# A helical minibinder for the N-acetylmuramic acid EIIBC component: design review

The target is the PTS system N-acetylmuramic acid-specific EIIBC component from Enterobacteriaceae, possibly a single domain of it. It belongs to the bacterial machinery that phosphorylates sugars as it imports them. The binder is an 80-residue minibinder.

Target sequence: MEKTAALASHILQGIGGEKNIQRLENCMTRVRVEVHDDDQLDIAHLKQLPGVSGYVKQGQQHQLIVGPEKRRRSLMPCAH

Starting design: MSAMEEFLRLAERYVREGRDPNAFFREAIQRPRLIRLAVERVVDHVIRNDEFLERRGRFPSEAEAKRIFAEVVRDWRAAQ

Computed backbone of the complex, before any changes:
Amino acid sequence: MEKTAALASHILQGIGGEKNIQRLENCMTRVRVEVHDDDQLDIAHLKQLPGVSGYVKQGQQHQLIVGPEKRRRSLMPCAH
Amino acid sequence: MSAMEEFLRLAERYVREGRDPNAFFREAIQRPRLIRLAVERVVDHVIRNDEFLERRGRFPSEAEAKRIFAEVVRDWRAAQ
């Protein structure tokens, strides 16, 4: 609970804050976000967050893979 | 009505209607009052899906994902 709230706060900061969010969804273990201004993203910070095991960009969508590094064994993207 | 109550009622509607949890988050962030809550709560949902993956060794089916979301929404409500 406390760690989830802290992770969410750090994710929000790393994607440029709530004003920068254009779209939000999830797909399984991924948080998928589109932003207004890509320059406000701190990708290096996001990738270092405890609980974030990966980062992928597909088109306009930034995807944070949540979970321990070991479970990254399947980086299967969600079907379109 | 508070932002949290608005967020919960929208989530509960998606649960009752059996709708896609991804669509819920996409709709929630279109309401500026709900954006911070949506980011905070999408992390809860993704973590619950990750716990399923750890336990079962596979991603949840569509029906299972909806049940997980319903459980998550119930937990959000109970915490209020």

No binder described here has been made or tested: the structures are models, and every effect on binding is a prediction.

## The site

The binder meets three kinds of surface. The first is a greasy helical face on the target, including T4, L7, A8 and L12, with the acidic E18 nearby. The second is a strand region running from Q22 to V31, where charged R23 and E25 sit close to L24, N26 and V31. The third is a loop-rich edge with M28, T29 and the basic R71.

In the starting design, binder helix 3 does most of the work. V39, V43 and I47 lie against the target's helical face, V42 reaches L24, N26 and V31, and D50 and E54 pair with R71. Helix 2 contributes F25, R26 and I29 around L24 and E25, while F59 and P60, in a binder loop, cover M28.

## Step 1: I47->E and F59->Y

I47, on helix 3, rests against target T4. F59, in the loop, covers M28. The substitutions put an acid at the first position and add a hydroxyl to the ring at the second.

Predicted binding is reduced, so the starting design remains the working design. E47 now hydrogen-bonds to T4, and Y59 keeps M28 while also reaching M76. The contacts look adequate on paper; a likely cost is placing a charge where a greasy side chain had been, though the pair cannot be separated.

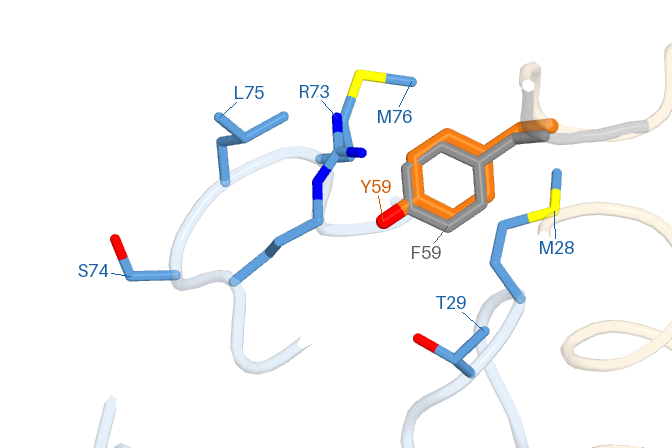
Close-up of I47->E and F59->Y, centered on position 59, with old side chains gray, new ones orange and target residues, including M28, L75 and M76, blue. Each close-up shows one of several predicted models, with close polar atoms joined by dashes; the description keeps to bonds found in a majority of the models.

## Step 2: D44->E and V46->A

Both positions are on helix 3. D44 only grazes T4, whereas V46 packs against N26, T29 and V66. One substitution lengthens an acid; the other trims a branched side chain to a methyl group.

Predicted binding is improved, and both substitutions are carried forward. E44 still makes only slight contact with T4, and A46 keeps V66 alone of its former neighbors. Fewer contacts accompany a better result, so a plausible reading is that the smaller side chain relieves crowding. The longer acid may also contribute.

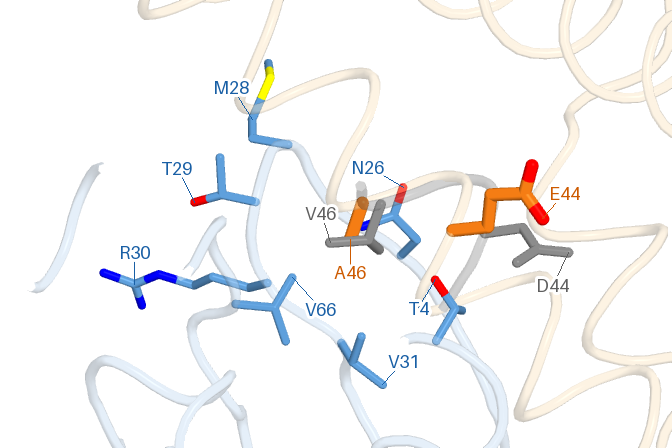
Close-up of V46->A and D44->E, with target residues T4, N26, T29 and V66 among those drawn.

## Step 3: A46->D and D50->N

In the working design A46 touches V66, while D50, one helical turn further on, packs on T29 and forms a salt bridge with R71. Here the acid is introduced at 46 and removed at 50.

Predicted binding is reduced, and neither substitution is kept. D46 gains hydrogen bonds to N26 and to the backbone of R30, and N50 bonds to the backbone of V66. Meanwhile N49 loses its contacts with M28. One possible reason is the cost of burying a charge at 46 beside T29 and V31, but the lost salt bridge at 50 is tangled up with it.

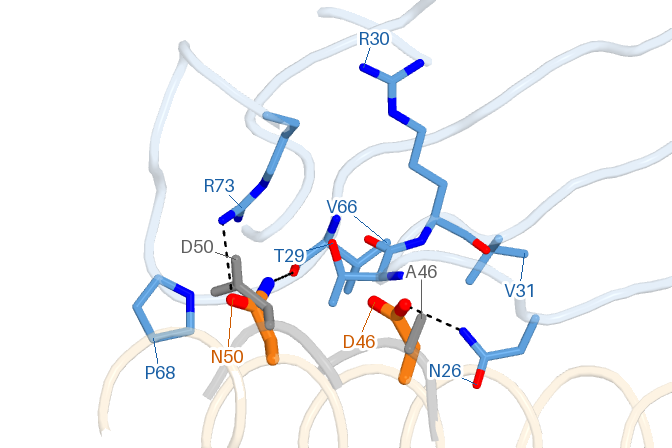
Close-up of A46->D and D50->N, with target residues N26, T29, R30 and V66 among those drawn.

## Step 4: N49->R and E54->M

N49 hydrogen-bonds to N26 and to the backbone of M28, and also packs on M28. E54, further along helix 3, only brushes R71 in this model. The substitutions bring in a long basic side chain and a neutral, flexible one.

Predicted binding is reduced, and the working design stands. R49 retains all of N49's listed contacts, M54 has no lasting contact with the target, and P60 in the binder loop comes away from M28. The bulk of arginine may disturb the fit around M28, although the contacts do not settle which substitution is responsible.

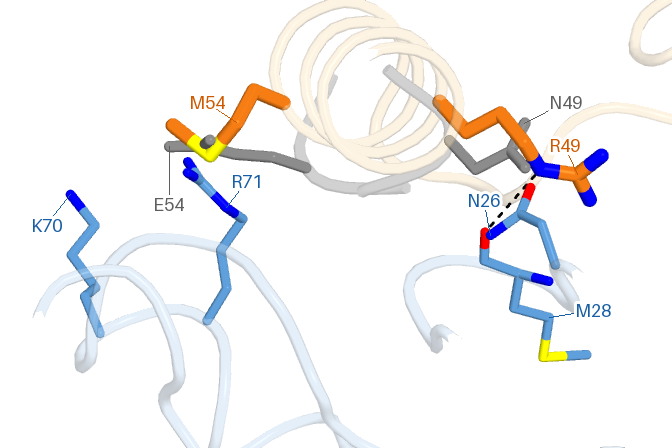
Close-up of N49->R and E54->M, with target residues N26, M28, K70 and R71.

## Step 5: N49->K and L53->F

Position 49 is varied again, from the same asparagine with the same bonds to N26 and M28. L53, on the same helix, lightly touches T29. Lysine replaces the first and a larger aromatic ring the second.

Predicted binding is reduced, and neither substitution is carried forward. K49 keeps both hydrogen bonds but no longer packs on M28; F53 shifts to a faint contact with R72. P60 again loses M28. As with arginine, a long charged side chain at 49 may suit this spot less well than compact asparagine, but the change at 53 could share the blame.

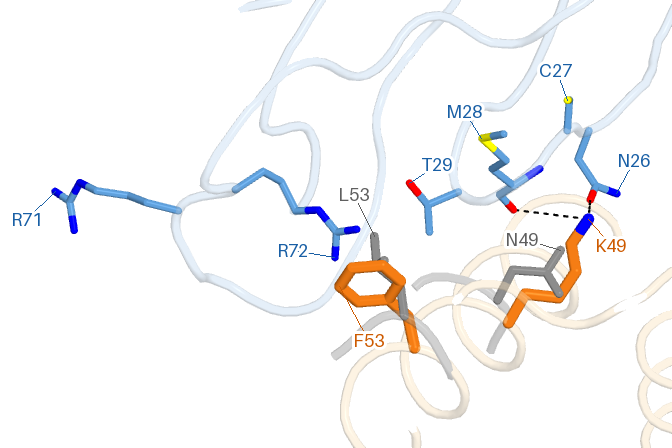
Close-up of N49->K and L53->F, with target residues N26, M28, T29, R71 and R72 among those drawn.

## Step 6: H45->Y and V72->I

H45, on helix 3, hydrogen-bonds to N26. V72, on helix 4, has no steady contact with the target. The substitutions are histidine to a larger aromatic residue, and valine to a slightly larger aliphatic one.

Predicted binding is improved, and both become part of the working design. Y45 packs against N26 instead of hydrogen-bonding to it, and I72 remains away from the target. The broader surface of tyrosine may more than replace the lost bond, but a contribution from I72 within the binder cannot be excluded.

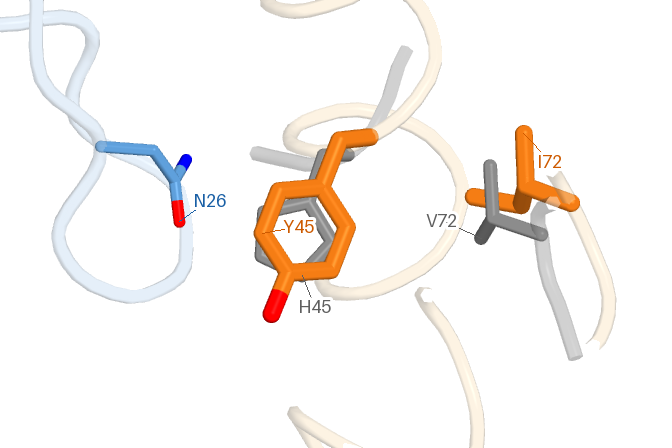
Close-up of H45->Y and V72->I, with target residue N26.

## Step 7: R26->E

R26, on helix 2, lies between opposite influences: it forms a salt bridge with E25 but also sits near the like-charged R23. This single substitution reverses its charge.

Predicted binding is reduced, and R26 stays. E26 packs on E25, now a like-charged neighbor, and its backbone bonds to that of L24. F25 loses its packing on L24. The simplest inference is that an attraction to E25 has become a repulsion.

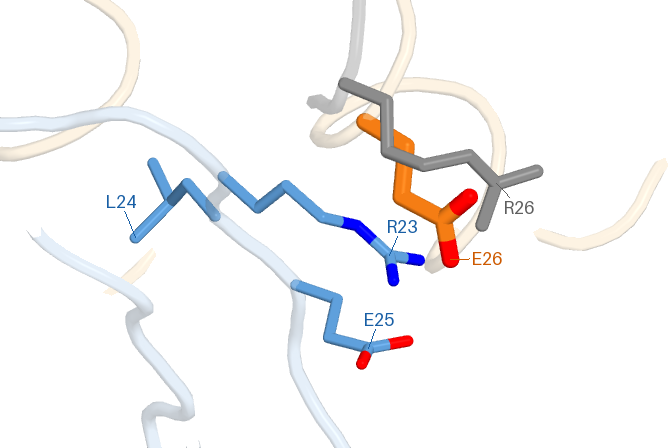
Close-up of R26->E, with target residues R23, L24 and E25.

## Step 8: R36->K and D50->E

R36 packs on L12 and forms a salt bridge with E18. D50 packs on T29 and pairs with R71. Both substitutions preserve charge while changing the length or shape of the side chain.

Predicted binding is reduced, and the working design is unchanged. K36 barely reaches L12 and E18. E50 turns to T29, G67 and P68 without its salt bridge to R71, and E54 loses its packing there too. Weakened charge pairing at two separate places is a reasonable explanation, with the share of each unknown.

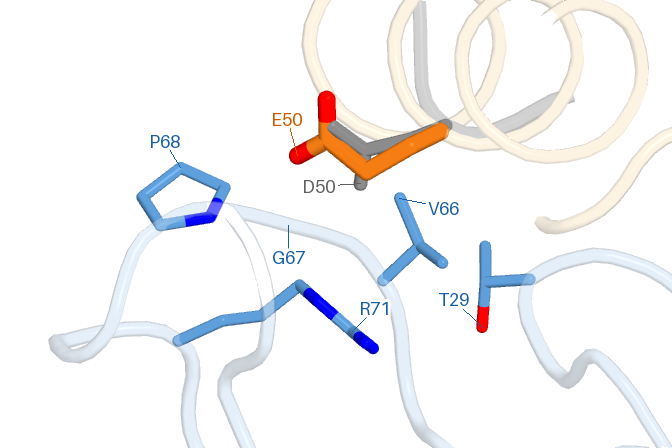
Close-up of D50->E, from the step that also includes R36->K, with target residues T29, V66, G67, P68 and R71.

## Step 9: R41->G and A46->V

R41 makes only a passing contact with M1. A46 packs on T29 and V66. The substitutions remove a side chain from the middle of helix 3 and return valine to position 46.

Predicted binding is reduced, and A46 and R41 both remain. V46 touches M28, T29, V31 and V66, more than alanine does, while G41 touches nothing. The added contacts therefore don't account for the result; glycine's tendency to loosen helices is one possible cause, and crowding at 46 is another.

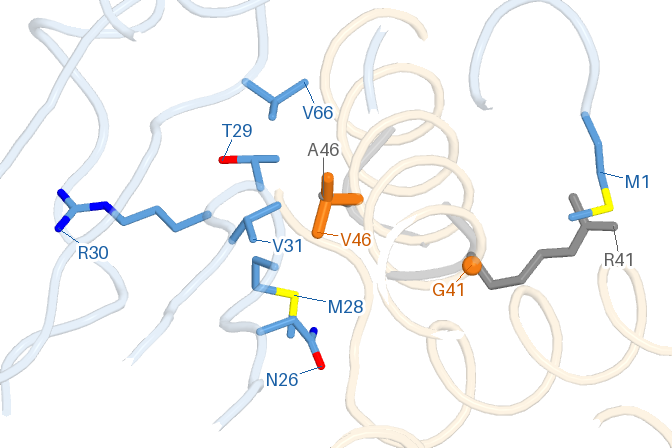
Close-up of A46->V and R41->G, with target residues M1, M28, T29, V31 and V66 among those drawn.

## Step 10: F7->L

F7 is on helix 1 and has no steady contact with the target. Leucine is smaller and lacks the aromatic ring.

Predicted binding is improved, and L7 joins the working design. It too stays clear of the target, though E44 now hydrogen-bonds to T4. The direct contacts do not explain the gain; an effect on packing inside the binder is possible.

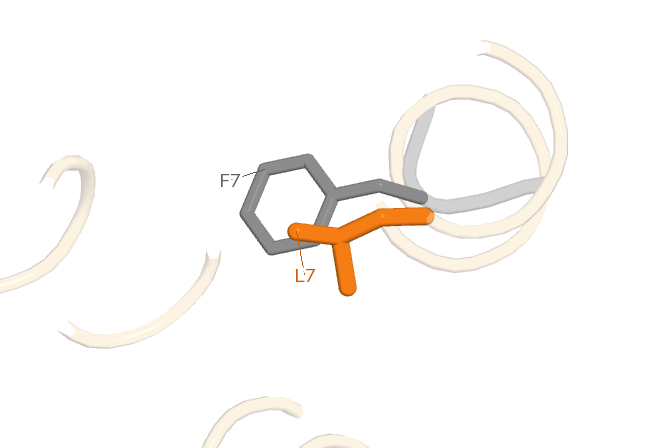
Close-up of F7->L, with no target residue near enough to be drawn.

## Step 11: R26->Q

R26 still pairs with E25 and packs on both E25 and R23. Glutamine keeps the polarity but drops the charge.

Predicted binding is unchanged, and the working design keeps arginine. Q26 packs on R23, and its side chain hydrogen-bonds to the backbone of L24. That new bond may offset the missing salt bridge, while a neutral side chain avoids the repulsion that glutamate would meet at E25.

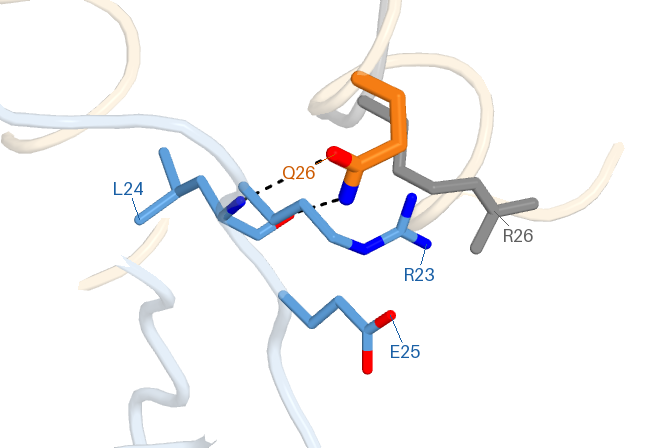
Close-up of R26->Q, with target residues R23, L24 and E25.

## Step 12: F25->Y and E44->K

F25, on helix 2, packs on L24. E44 hydrogen-bonds to T4. The substitutions add a hydroxyl at one position and reverse the charge at the other.

Predicted binding is unchanged, and neither is adopted. Y25 still packs on L24, while K44 packs on T4 and forms a salt bridge with the target's E2. Aromatic packing survives at 25, and the new charge pair may compensate for the old bond at 44.

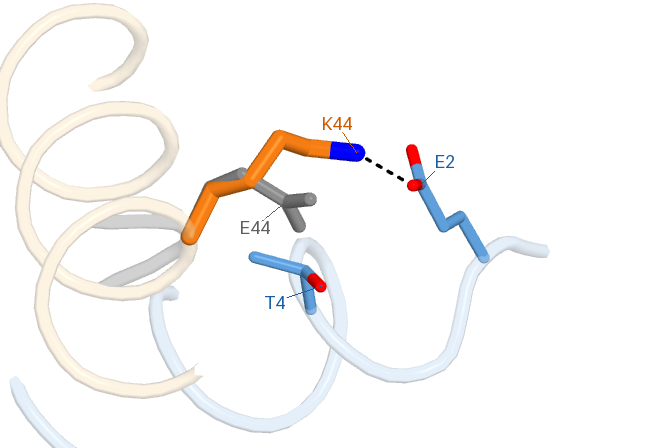
Close-up of E44->K, from the step that also includes F25->Y, with target residues E2 and T4.

## Step 13: E44->K

The same lysine is now tried alone, replacing the hydrogen bond between E44 and T4.

Predicted binding is unchanged, so E44 stays in the working design. Here K44 merely skims T4, and the salt bridge to E2 is absent. This suggests that the bond to T4 adds little by itself.

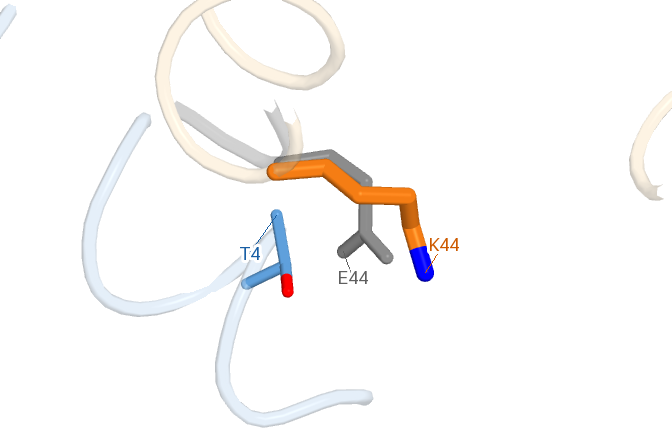
Close-up of E44->K alone, with target residue T4.

## Step 14: D50->N and E54->L

D50 packs on T29, and both D50 and E54 form salt bridges with R71. The substitutions remove both acids.

Predicted binding is unchanged, and the acids are retained. N50 packs on T29 and G67, and its side chain hydrogen-bonds to the backbones of V66 and P68. L54 packs on P68. These polar and greasy contacts may make up for the lost charge pairs.

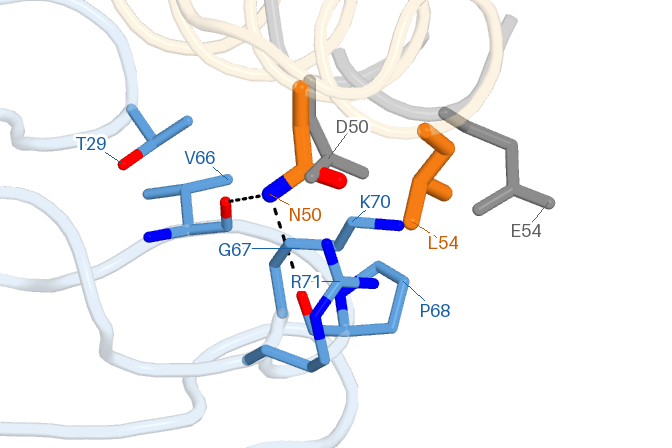
Close-up of D50->N and E54->L, with target residues T29, V66, G67, P68 and R71 among those drawn.

## Step 15: E44->K and Y45->I

E44 holds its hydrogen bond to T4, and Y45 packs on N26. Lysine is paired this time with an aliphatic replacement for tyrosine.

Predicted binding is unchanged, and the working design stays as it is. K44 only lightly touches T4, and I45 still packs on N26. Packing at 45 apparently need not be aromatic.

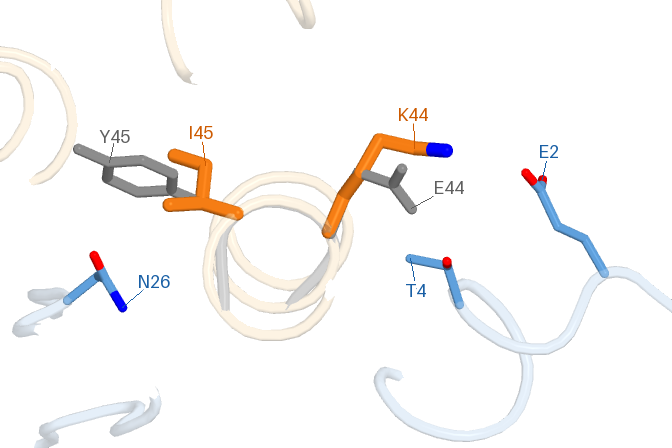
Close-up of Y45->I and E44->K, with target residues E2, T4 and N26.

## Step 16: F59->L

F59, in the binder loop, packs on M28 and L75. Leucine is greasy too, but smaller and without a ring.

Predicted binding is unchanged, and F59 is retained. L59 keeps M28 and exchanges L75 for P77, while A65 also comes to rest on M28. Nonpolar cover over M28 seems to matter more here than aromaticity.

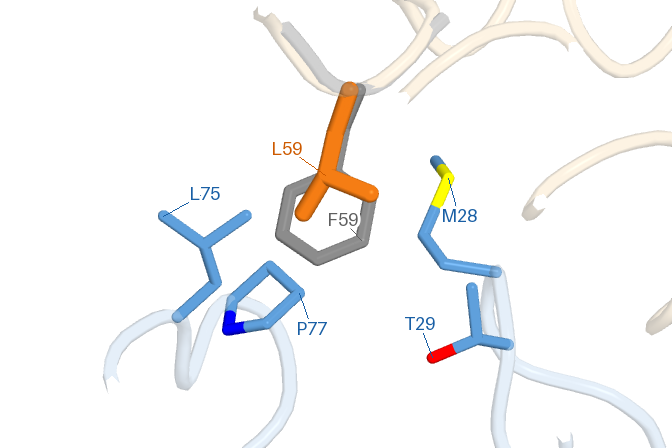
Close-up of F59->L, with target residues M28, T29, L75 and P77.

## The selected design

The overall best is the design reached at step 10, with F7->L, D44->E, H45->Y, V46->A and V72->I relative to the start. Its predicted binding is far better than that of the starting design, and its modelled interface is confident.

Final design: MSAMEELLRLAERYVREGRDPNAFFREAIQRPRLIRLAVERVVEYAIRNDEFLERRGRFPSEAEAKRIFAEIVRDWRAAQ

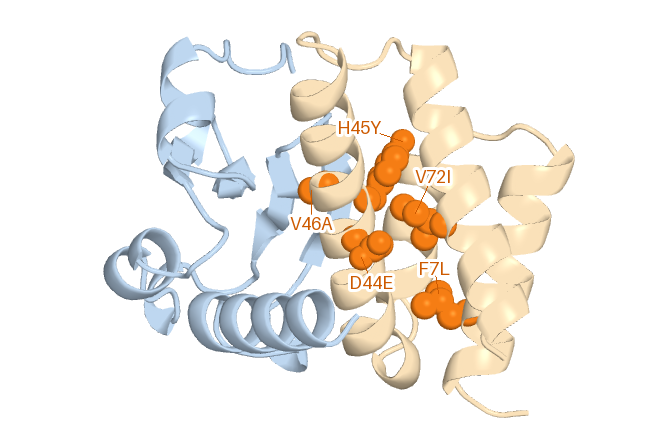
The whole final complex, with the target pale blue, the binder pale orange and the side chains that differ from the start shown as orange spheres.

## What this target wants from a binder

The predictions favor a largely nonpolar helix 3 against the target's helical face and strands. V39, V42 and V43 supply that core in the final model, though none was varied. Keeping I47 greasy is prudent, since its one acidic replacement came in a losing pair. At 46, alanine is the safest choice: valine and aspartate both fared worse, each alongside another change.

Around N26 and M28, position 45 favors a side chain that packs, with tyrosine and isoleucine both acceptable. Position 49 favors compact, polar asparagine over long basic residues, with some doubt because both alternatives had partners. Position 59 accepts phenylalanine or leucine over M28.

Charge needs matching to its neighbors. Position 26 tolerates arginine or neutral glutamine, but glutamate beside E25 is best avoided. Arginine at 36 is worth keeping opposite E18. Acids at 50 and 54 suit R71, yet asparagine and leucine together can replace them. Position 44 is permissive, taking glutamate or lysine.

Finally, residues away from the interface deserve attention: F7->L alone improves the prediction without touching the target. Counting contacts is therefore not enough to choose a substitution.